# Nanobody variants against a Burkholderia phage tail assembly chaperone-like protein

The target was a phage tail assembly chaperone-like domain-containing protein from Burkholderia, and the sequence used may cover just one domain.

Target sequence: MGQKYAEIDETRRIVAFYDDAFHSNSAIPPGAIKISDREHRALLEGQSQGKCMALCEDGRPTFIEHRARSEEEITVEVLRKRTRLLEQTDGIVARHRDQVDEGIETTLSDSKFRALLAYRRELRDLTKQHGFPNVQWPESPL

Starting nanobody, numbered sequentially along the chain: QVQLQESGGGLVQPGGSLRLSCAASGTFDLTLLRGWYRQAPGKERELVASIFPDDRTKYAESVEGRFTISRDNVKNTLYLQMNSLKPEDTAMYYCRDLLTNSWGQGTQVTVSS

Computed backbone of the complex, before any changes:
Amino acid sequence: MGQKYAEIDETRRIVAFYDDAFHSNSAIPPGAIKISDREHRALLEGQSQGKCMALCEDGRPTFIEHRARSEEEITVEVLRKRTRLLEQTDGIVARHRDQVDEGIETTLSDSKFRALLAYRRELRDLTKQHGFPNVQWPESPL
Amino acid sequence: QVQLQESGGGLVQPGGSLRLSCAASGTFDLTLLRGWYRQAPGKERELVASIFPDDRTKYAESVEGRFTISRDNVKNTLYLQMNSLKPEDTAMYYCRDLLTNSWGQGTQVTVSS
Repeated sequence: MGQKYAEIDETRRIVAFYDDAFHSNSAIPPGAIKISDREHRALLEGQSQGKCMALCEDGRPTFIEHRARSEEEITVEVLRKRTRLLEQTDGIVARHRDQVDEGIETTLSDSKFRALLAYRRELRDLTKQHGFPNVQWPESPL
Repeated sequence: QVQLQESGGGLVQPGGSLRLSCAASGTFDLTLLRGWYRQAPGKERELVASIFPDDRTKYAESVEGRFTISRDNVKNTLYLQMNSLKPEDTAMYYCRDLLTNSWGQGTQVTVSS
């Protein structure tokens, strides 16, 4: 049975769990705190009931009322998702360009590749939407 | 990787002004979310000012009207103009790139008679 850890964000909210039986020490964030198996089960049960998890002043996990995310938090979440979506397509773009340069049949049609580039441009331009950080996400053509 | 270096701190009398700078280097998007934080002795680090990718700004109540966050995209530099300084503004000031969670090493601001 491995040691359980809880990852804490800057507002002392618990955002993820890890277990060193399944995660290497380098995969466990340096700011994660050790929690007992009993604490972990209680937190999972409370989470299934819609409760928000946080640390008390004494450093032990507890439940708090949901609070609205700050605009900074929403912005970080949007920018991180944007980064993830761009990274997920970087290799597809590189593959297409390699295939064109080598003169072999491309996996994507020209029209699908152009749609992918447009999708990536819309991702880069999310910060220009009038409702930013409350954005409308472009749909992937893949 | 983003590297951040603060400068411009110092000793100043109450009512005085300072301008902090935070130079950024490395590969990054100039439209990232950035902020200034401060930590006084014995206190938790607190957010002082944020500048958003769309250039909107936000301030802590304790500094609103006295501090102005801005940036210079040509110099890749974040600024904090601090006017009407008070002894309670004494702290180590840090710049942060919130997306990458990168911090500078800090610059000390001391406001005393």

All structures and effects described here come from computational predictions, and none was measured.

## CDR1 and CDR2: positions 33, 53 and 54

Pro53Val, in the nanobody's CDR2, was predicted to bind worse than the starting design. The proline had rested against the target's Thr75, Thr127 and Phe132. With valine there, the nanobody took a different pose, in which residue 53 lay against target Thr89 and made a backbone-to-backbone hydrogen bond with target Leu142. Proline's ring restricts the backbone as well as offering a small nonpolar surface, so removing it may have changed both the loop's shape and its fit. The starting sequence remained the working design.

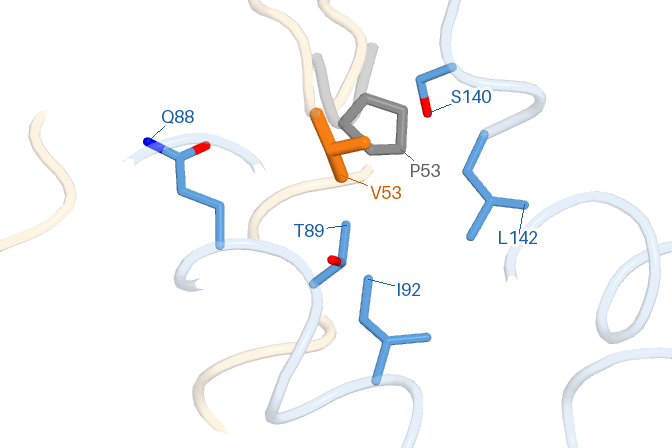
Pro53Val near target Thr89, Ile92 and Leu142, with the earlier binder laid onto the new pose, the old side chain in gray, the new one in orange and target residues in blue. Only one of the repeated predictions is pictured each time, with dashes for its possible hydrogen bonds; the description keeps to bonds found in a majority of the models.

Leu33Phe, in CDR1, made the nanobody more likely to bind, by the model. Leucine had touched the target's Glu72 and Thr75, and phenylalanine kept both while extending to Val76. Elsewhere, the nanobody's Thr31 came against target Leu79 and hydrogen-bonded to target Arg82. In CDR2, Lys58 began packing against target Glu72, while Ser50 stopped doing so.

A broad nonpolar ring is a reasonable match for this helical surface, although the gain could also have come from the adjustments around it. Phe33 became part of the working design.

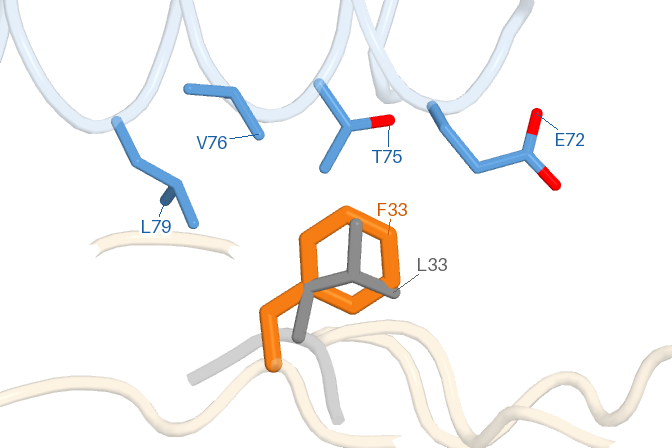
Leu33Phe beside target Glu72, Thr75, Val76 and Leu79, with the earlier binder laid onto the new pose.

Pro53Ile was expected to reduce affinity sharply. In the working design, the proline sat among the target's Thr75, Leu79, Thr127 and Phe132. With isoleucine, the model could not place the nanobody reliably, so there were no new contacts to interpret. Like valine, isoleucine is nonpolar and branches close to the backbone, and the two results suggested that nonpolar character alone could not stand in for the ring. Pro53 stayed.

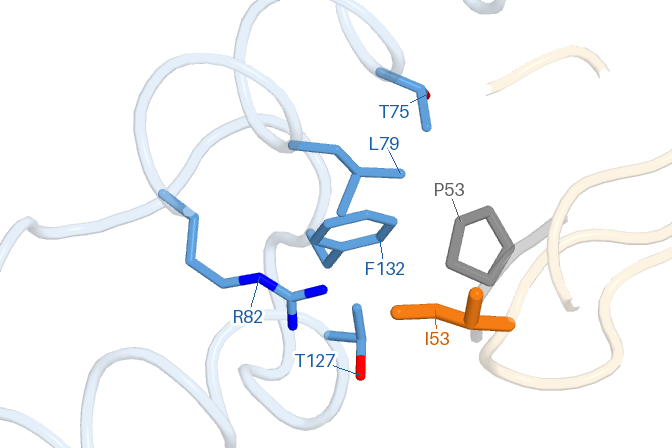
Pro53Ile laid onto the earlier design's pose, among target Thr75, Leu79, Thr127 and Phe132.

At the next CDR2 position, Asp54Glu was predicted to bind better. Aspartate had leaned on the target's Phe132. Glutamate instead hydrogen-bonded to target Thr127 and lay along both Thr127 and Lys128. The nanobody's Phe33 also reached target Leu79, and its Lys58 gained a salt bridge to target Glu71.

The two acids carry the same charge, but glutamate is one carbon longer. That extra reach probably let its carboxylate find a polar partner in place of an aromatic ring. The working design now carried Leu33Phe/Asp54Glu.

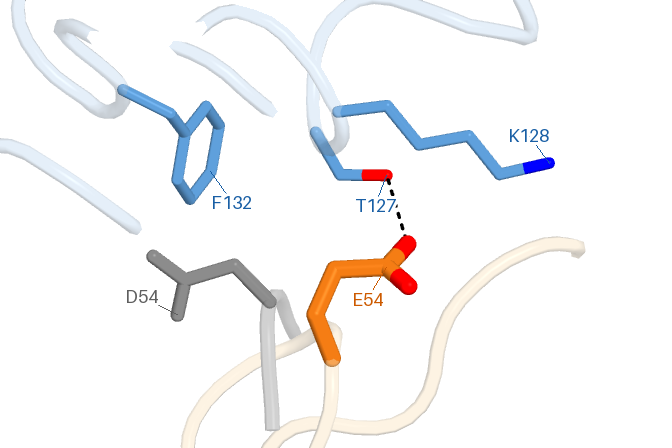
Asp54Glu beside target Thr127, Lys128 and Phe132.

## Facing the target's Leu79 and Thr127

Leu99Phe, in CDR3, left predicted binding about the same. Leucine had packed against the target's Leu79, while its backbone hydrogen-bonded to target Arg80. Phenylalanine preserved both interactions and also rested against Arg80. A backbone hydrogen bond can survive a change of side chain, and either nonpolar residue seemed able to cover Leu79. The additional contact brought no clear benefit, and Leu99 was kept.

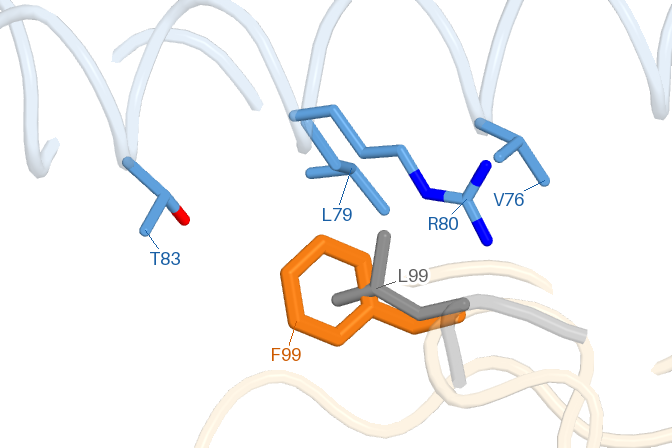
Leu99Phe beside target Val76, Leu79, Arg80 and Thr83.

With Glu54Phe, the nanobody was far less likely to bind, by the model. Glutamate had supplied a hydrogen bond to the target's Thr127 and contact with Lys128, whereas the phenylalanine variant had no dependable pose. An aromatic side chain cannot make that hydrogen bond, and it brings rigid bulk with no negative charge to complement the lysine. Since aspartate had supported a pose without the bond, the bulk or the lost charge may have mattered more. Glu54 remained in the working design.

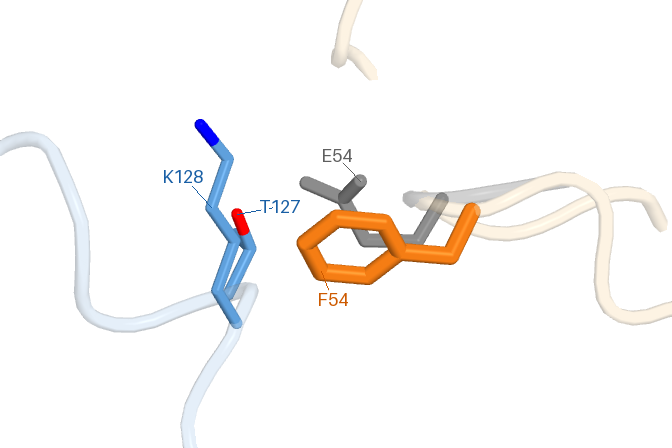
Glu54Phe laid onto the earlier design's pose, next to target Thr127 and Lys128.

Phe33Ile made little difference to expected affinity. Phenylalanine had spanned the target's Glu72, Thr75, Val76 and Leu79, and isoleucine reached only Glu72 and Thr75. The nanobody's Thr31 lost its contacts with target Leu79 and Arg82, while its Ser50 packed against target Glu72 again.

This pattern closely resembled that of the original leucine, yet the prediction held up. The contacts do not explain why, and they caution against crediting the earlier gain simply to the ring's wider reach. Position 33 evidently had room for more than one nonpolar shape. The working design kept Phe33.

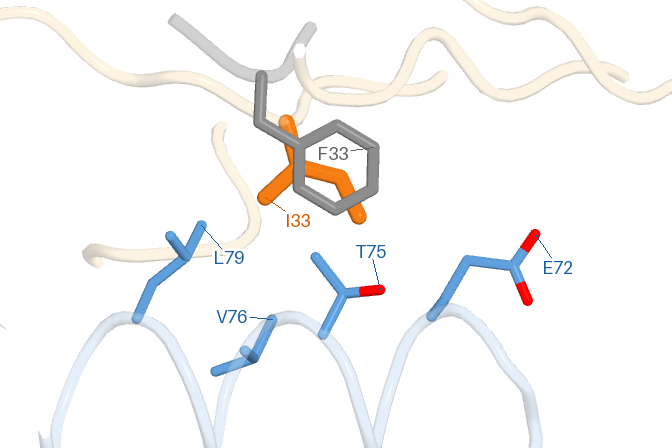
Phe33Ile beside target Glu72, Thr75, Val76 and Leu79.

Thr31Asp, also in CDR1, was predicted to bind about as well as the working design. Threonine had touched the target's Leu79 and hydrogen-bonded to its Arg82. Aspartate formed a salt bridge with Arg82, but neither it nor the nanobody's Phe33 retained contact with Leu79. In addition, the nanobody's Glu44 came close to the like-charged target Glu57. The new charge pair may have been offset by the lost packing and that repulsion. Thr31 was retained.

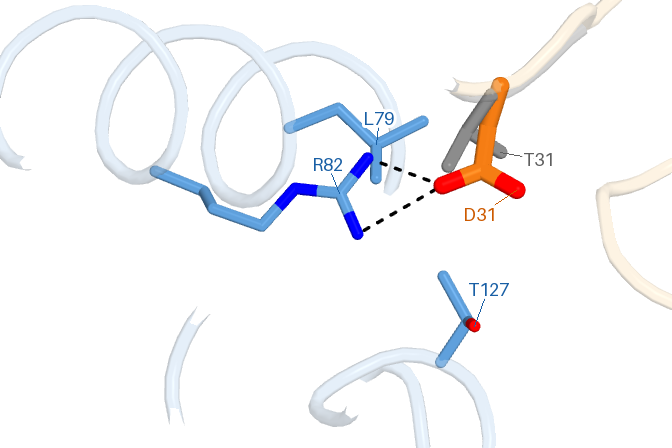
Thr31Asp beside target Leu79, Arg82 and Thr127.

## Position 98 and the CDR1 and CDR2 loops

Leu98Arg, in CDR3, was predicted to bind much worse. Leucine had packed against the target's Glu72, while arginine only grazed target Glu10, Glu72 and Val76. The disturbance spread to CDR2, where Ser50 lost its hydrogen bond to target Glu72 and Phe52 came away from target Thr75.

An arginine near a glutamate can look attractive, but no salt bridge formed here. Glutamate also has a short hydrocarbon stretch against which a nonpolar neighbor can pack, and that was probably the role of position 98. The replacement was not carried forward.

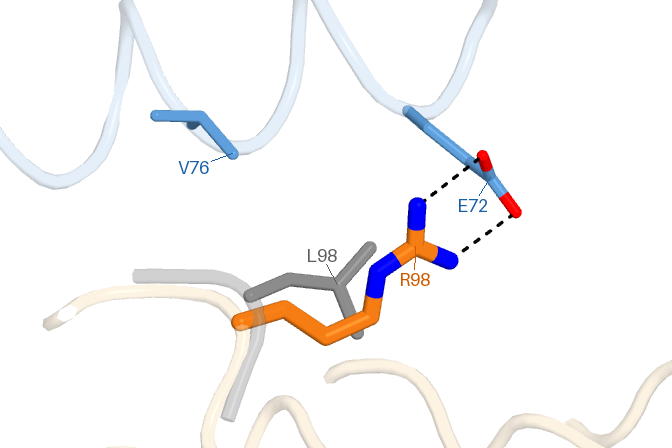
Leu98Arg near target Glu72 and Val76.

Pro53Val, now made on the Leu33Phe/Asp54Glu working design, was expected to reduce affinity greatly. The proline had again been seated against the target's Thr75, Thr127 and Phe132, and this time valine gave no trustworthy pose at all. The two adopted replacements therefore did not compensate for losing the ring. The result also gave little reason to trust the alternative pose seen with valine in the starting sequence. Pro53 was kept.

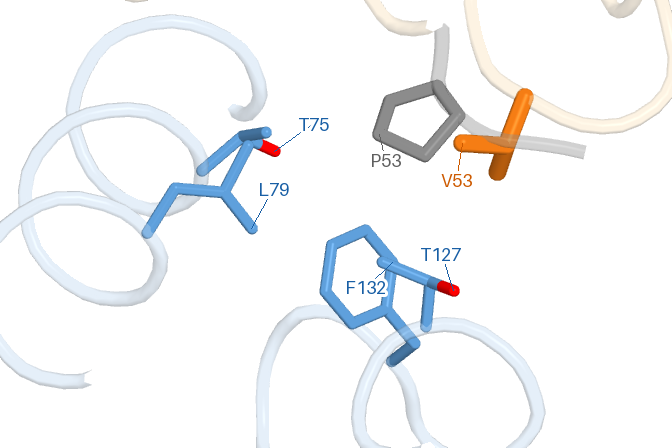
Pro53Val among target Thr75, Leu79, Thr127 and Phe132.

Asp29Glu, in CDR1, had essentially no effect on how likely the nanobody was to bind, by the model. Both acids made only glancing contact with the target's Thr83. The same lengthening had helped at position 54, where it brought a new hydrogen bond, but here the added carbon found no new partner. The working design held on to Asp29.

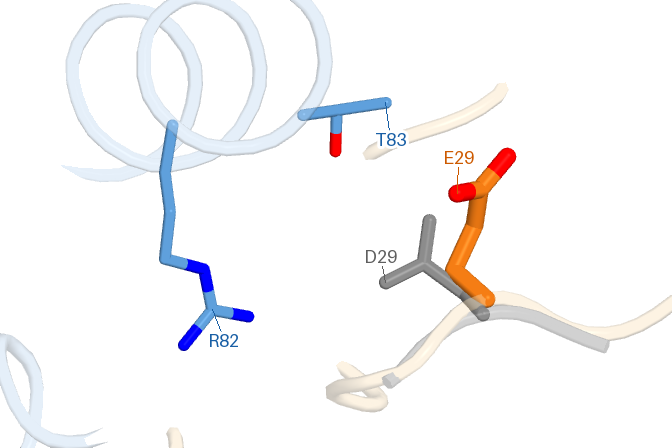
Asp29Glu near target Arg82 and Thr83.

Leu98Phe was expected to enhance affinity. Both leucine and phenylalanine packed against the target's Glu72, so a change of partners cannot account for the improvement. The flat ring may have covered the glutamate's hydrocarbon portion more snugly. That inference agrees with the arginine result, in which a charged, flexible side chain lost the packing. Phe98 joined the working design, making it Leu33Phe/Asp54Glu/Leu98Phe.

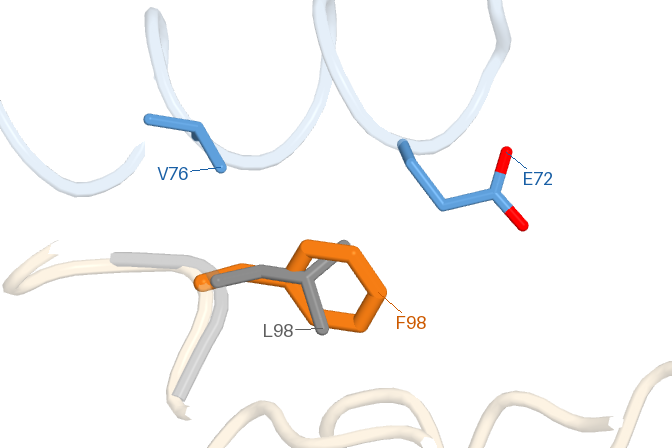
Leu98Phe beside target Glu72 and Val76, with the earlier binder laid onto the new pose.

## Along CDR2 and at the edge of CDR3

Ser50Thr, in CDR2, was predicted to bind neither better nor worse. Serine had hydrogen-bonded to the target's Glu72, and threonine kept that bond while adding some packing against the same residue. Meanwhile, the nanobody's Leu99 lost touch with target Val76. Both side chains offer a hydroxyl to the carboxylate, which probably explains why they were interchangeable. Ser50 stayed in place.

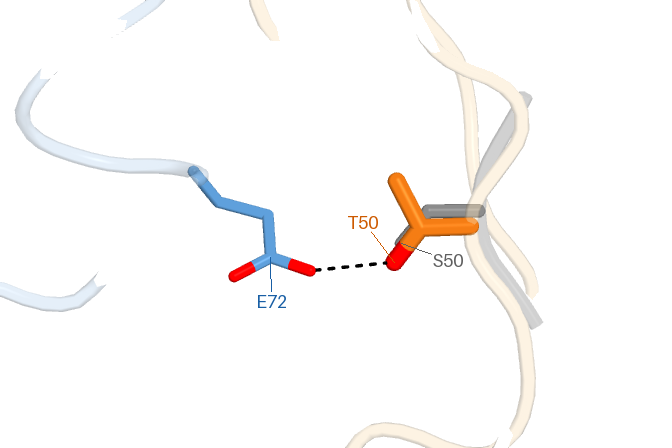
Ser50Thr beside target Glu72.

Pro53Gln left the nanobody much less likely to bind, by the model. Where proline had nestled against the target's Thr75, Thr127 and Phe132, glutamine merely brushed Thr127, and the pose shifted. The nanobody's Phe52 left target Glu71 and Glu72 and moved onto Leu79, Thr127 and Phe132, while its Phe33 lost target Leu79.

In effect, Phe52 moved into the proline's former site and gave up part of its own. With a flexible polar residue faring poorly, just as the branched nonpolar ones had, proline's compact shape and backbone restraint were the likeliest explanation. The working design was unchanged.

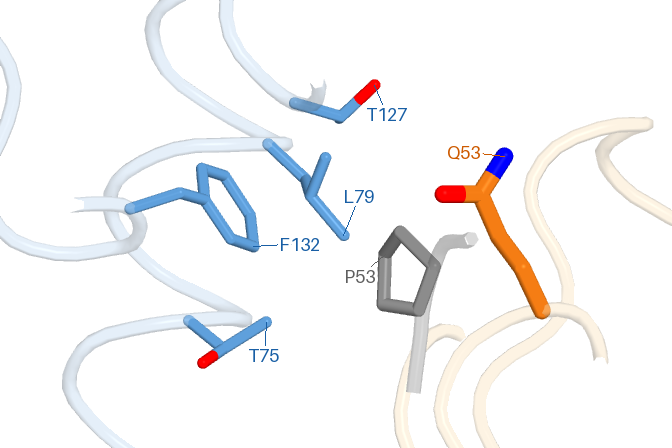
Pro53Gln with target Thr75, Leu79, Thr127 and Phe132.

Asn101Lys, in CDR3, produced no clear change in expected affinity. Asparagine had no consistent contact with the target, and lysine placed a positive charge near the target's Arg80. Like charges repel, but a flexible side chain at the margin of an interface can be screened by water, which may be why there was no evident cost. Asn101 was retained.

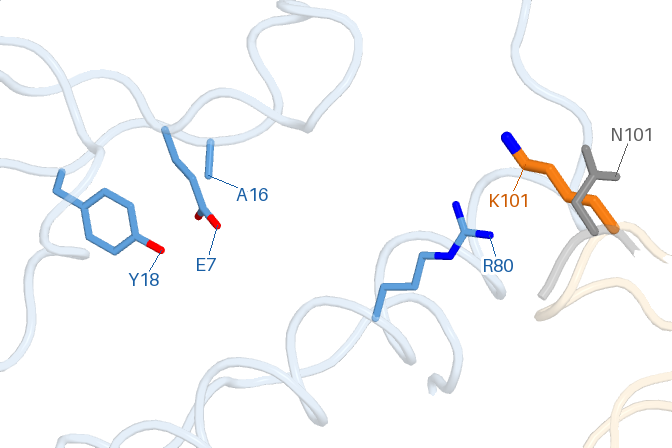
Asn101Lys with target Glu7, Ala16, Tyr18 and Arg80.

Lys58Tyr, in CDR2, was predicted to bind worse. Lysine had formed salt bridges with the target's Glu71 and Glu72, while tyrosine made only faint contact with Glu72. The loss of positive charge beside these neighboring acids was the likely cause. Although the same Glu72 accommodated an aromatic ring at position 98, from position 58 it appeared to favor a charged partner. Lys58 was kept.

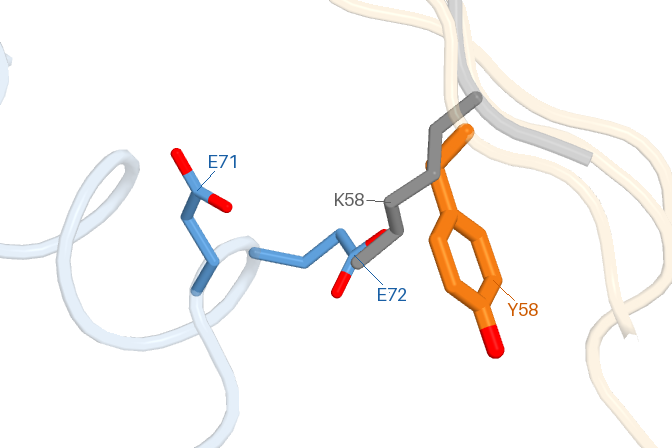
Lys58Tyr beside target Glu71 and Glu72.

## The resulting interface

The best design was Leu33Phe/Asp54Glu/Leu98Phe. It was predicted to bind far better than the starting nanobody, although confidence in its modelled interface was only moderate.

Final nanobody sequence: QVQLQESGGGLVQPGGSLRLSCAASGTFDLTLFRGWYRQAPGKERELVASIFPEDRTKYAESVEGRFTISRDNVKNTLYLQMNSLKPEDTAMYYCRDFLTNSWGQGTQVTVSS

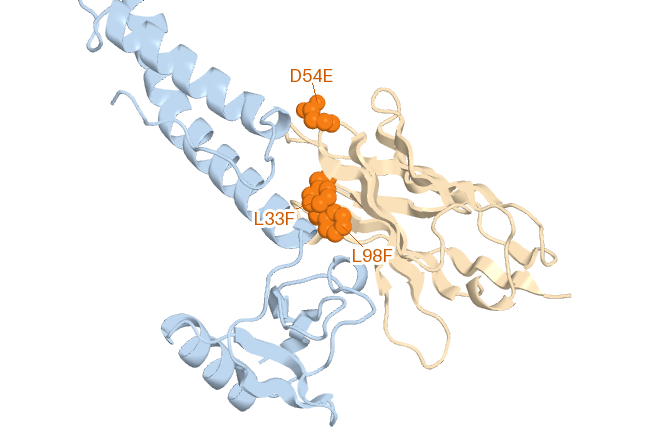
The whole final complex, with the target in pale blue, the nanobody in pale orange and the side chains that differ from the start as orange spheres.

## What this target wants from a binder

The predictions favored a mixture of charge pairing and nonpolar packing around the target's Glu71 and Glu72. The nanobody's Lys58 formed salt bridges with both, Arg56 paired with Glu71, and a hydroxyl at position 50, from serine or threonine, bonded to Glu72. Phe52 and the framework's Leu47 added packing, though neither they nor Arg56 were varied. At position 98, phenylalanine was preferred to leucine.

Along the target's Thr75, Val76 and Leu79, the model favored nonpolar side chains: phenylalanine or isoleucine at nanobody position 33, and leucine or phenylalanine at 99, whose backbone bonded to target Arg80. Position 31 could meet target Arg82 with either threonine or aspartate. Around the target's Thr127, Lys128 and Phe132, the preference was stricter, with proline at nanobody position 53 followed by an acid at 54, preferably glutamate.

The predictions argued against replacing Pro53, putting a bulky aromatic residue at 54, removing the positive charge at 58 or introducing arginine at 98. The replacements tried at the peripheral positions 29 and 101 changed little.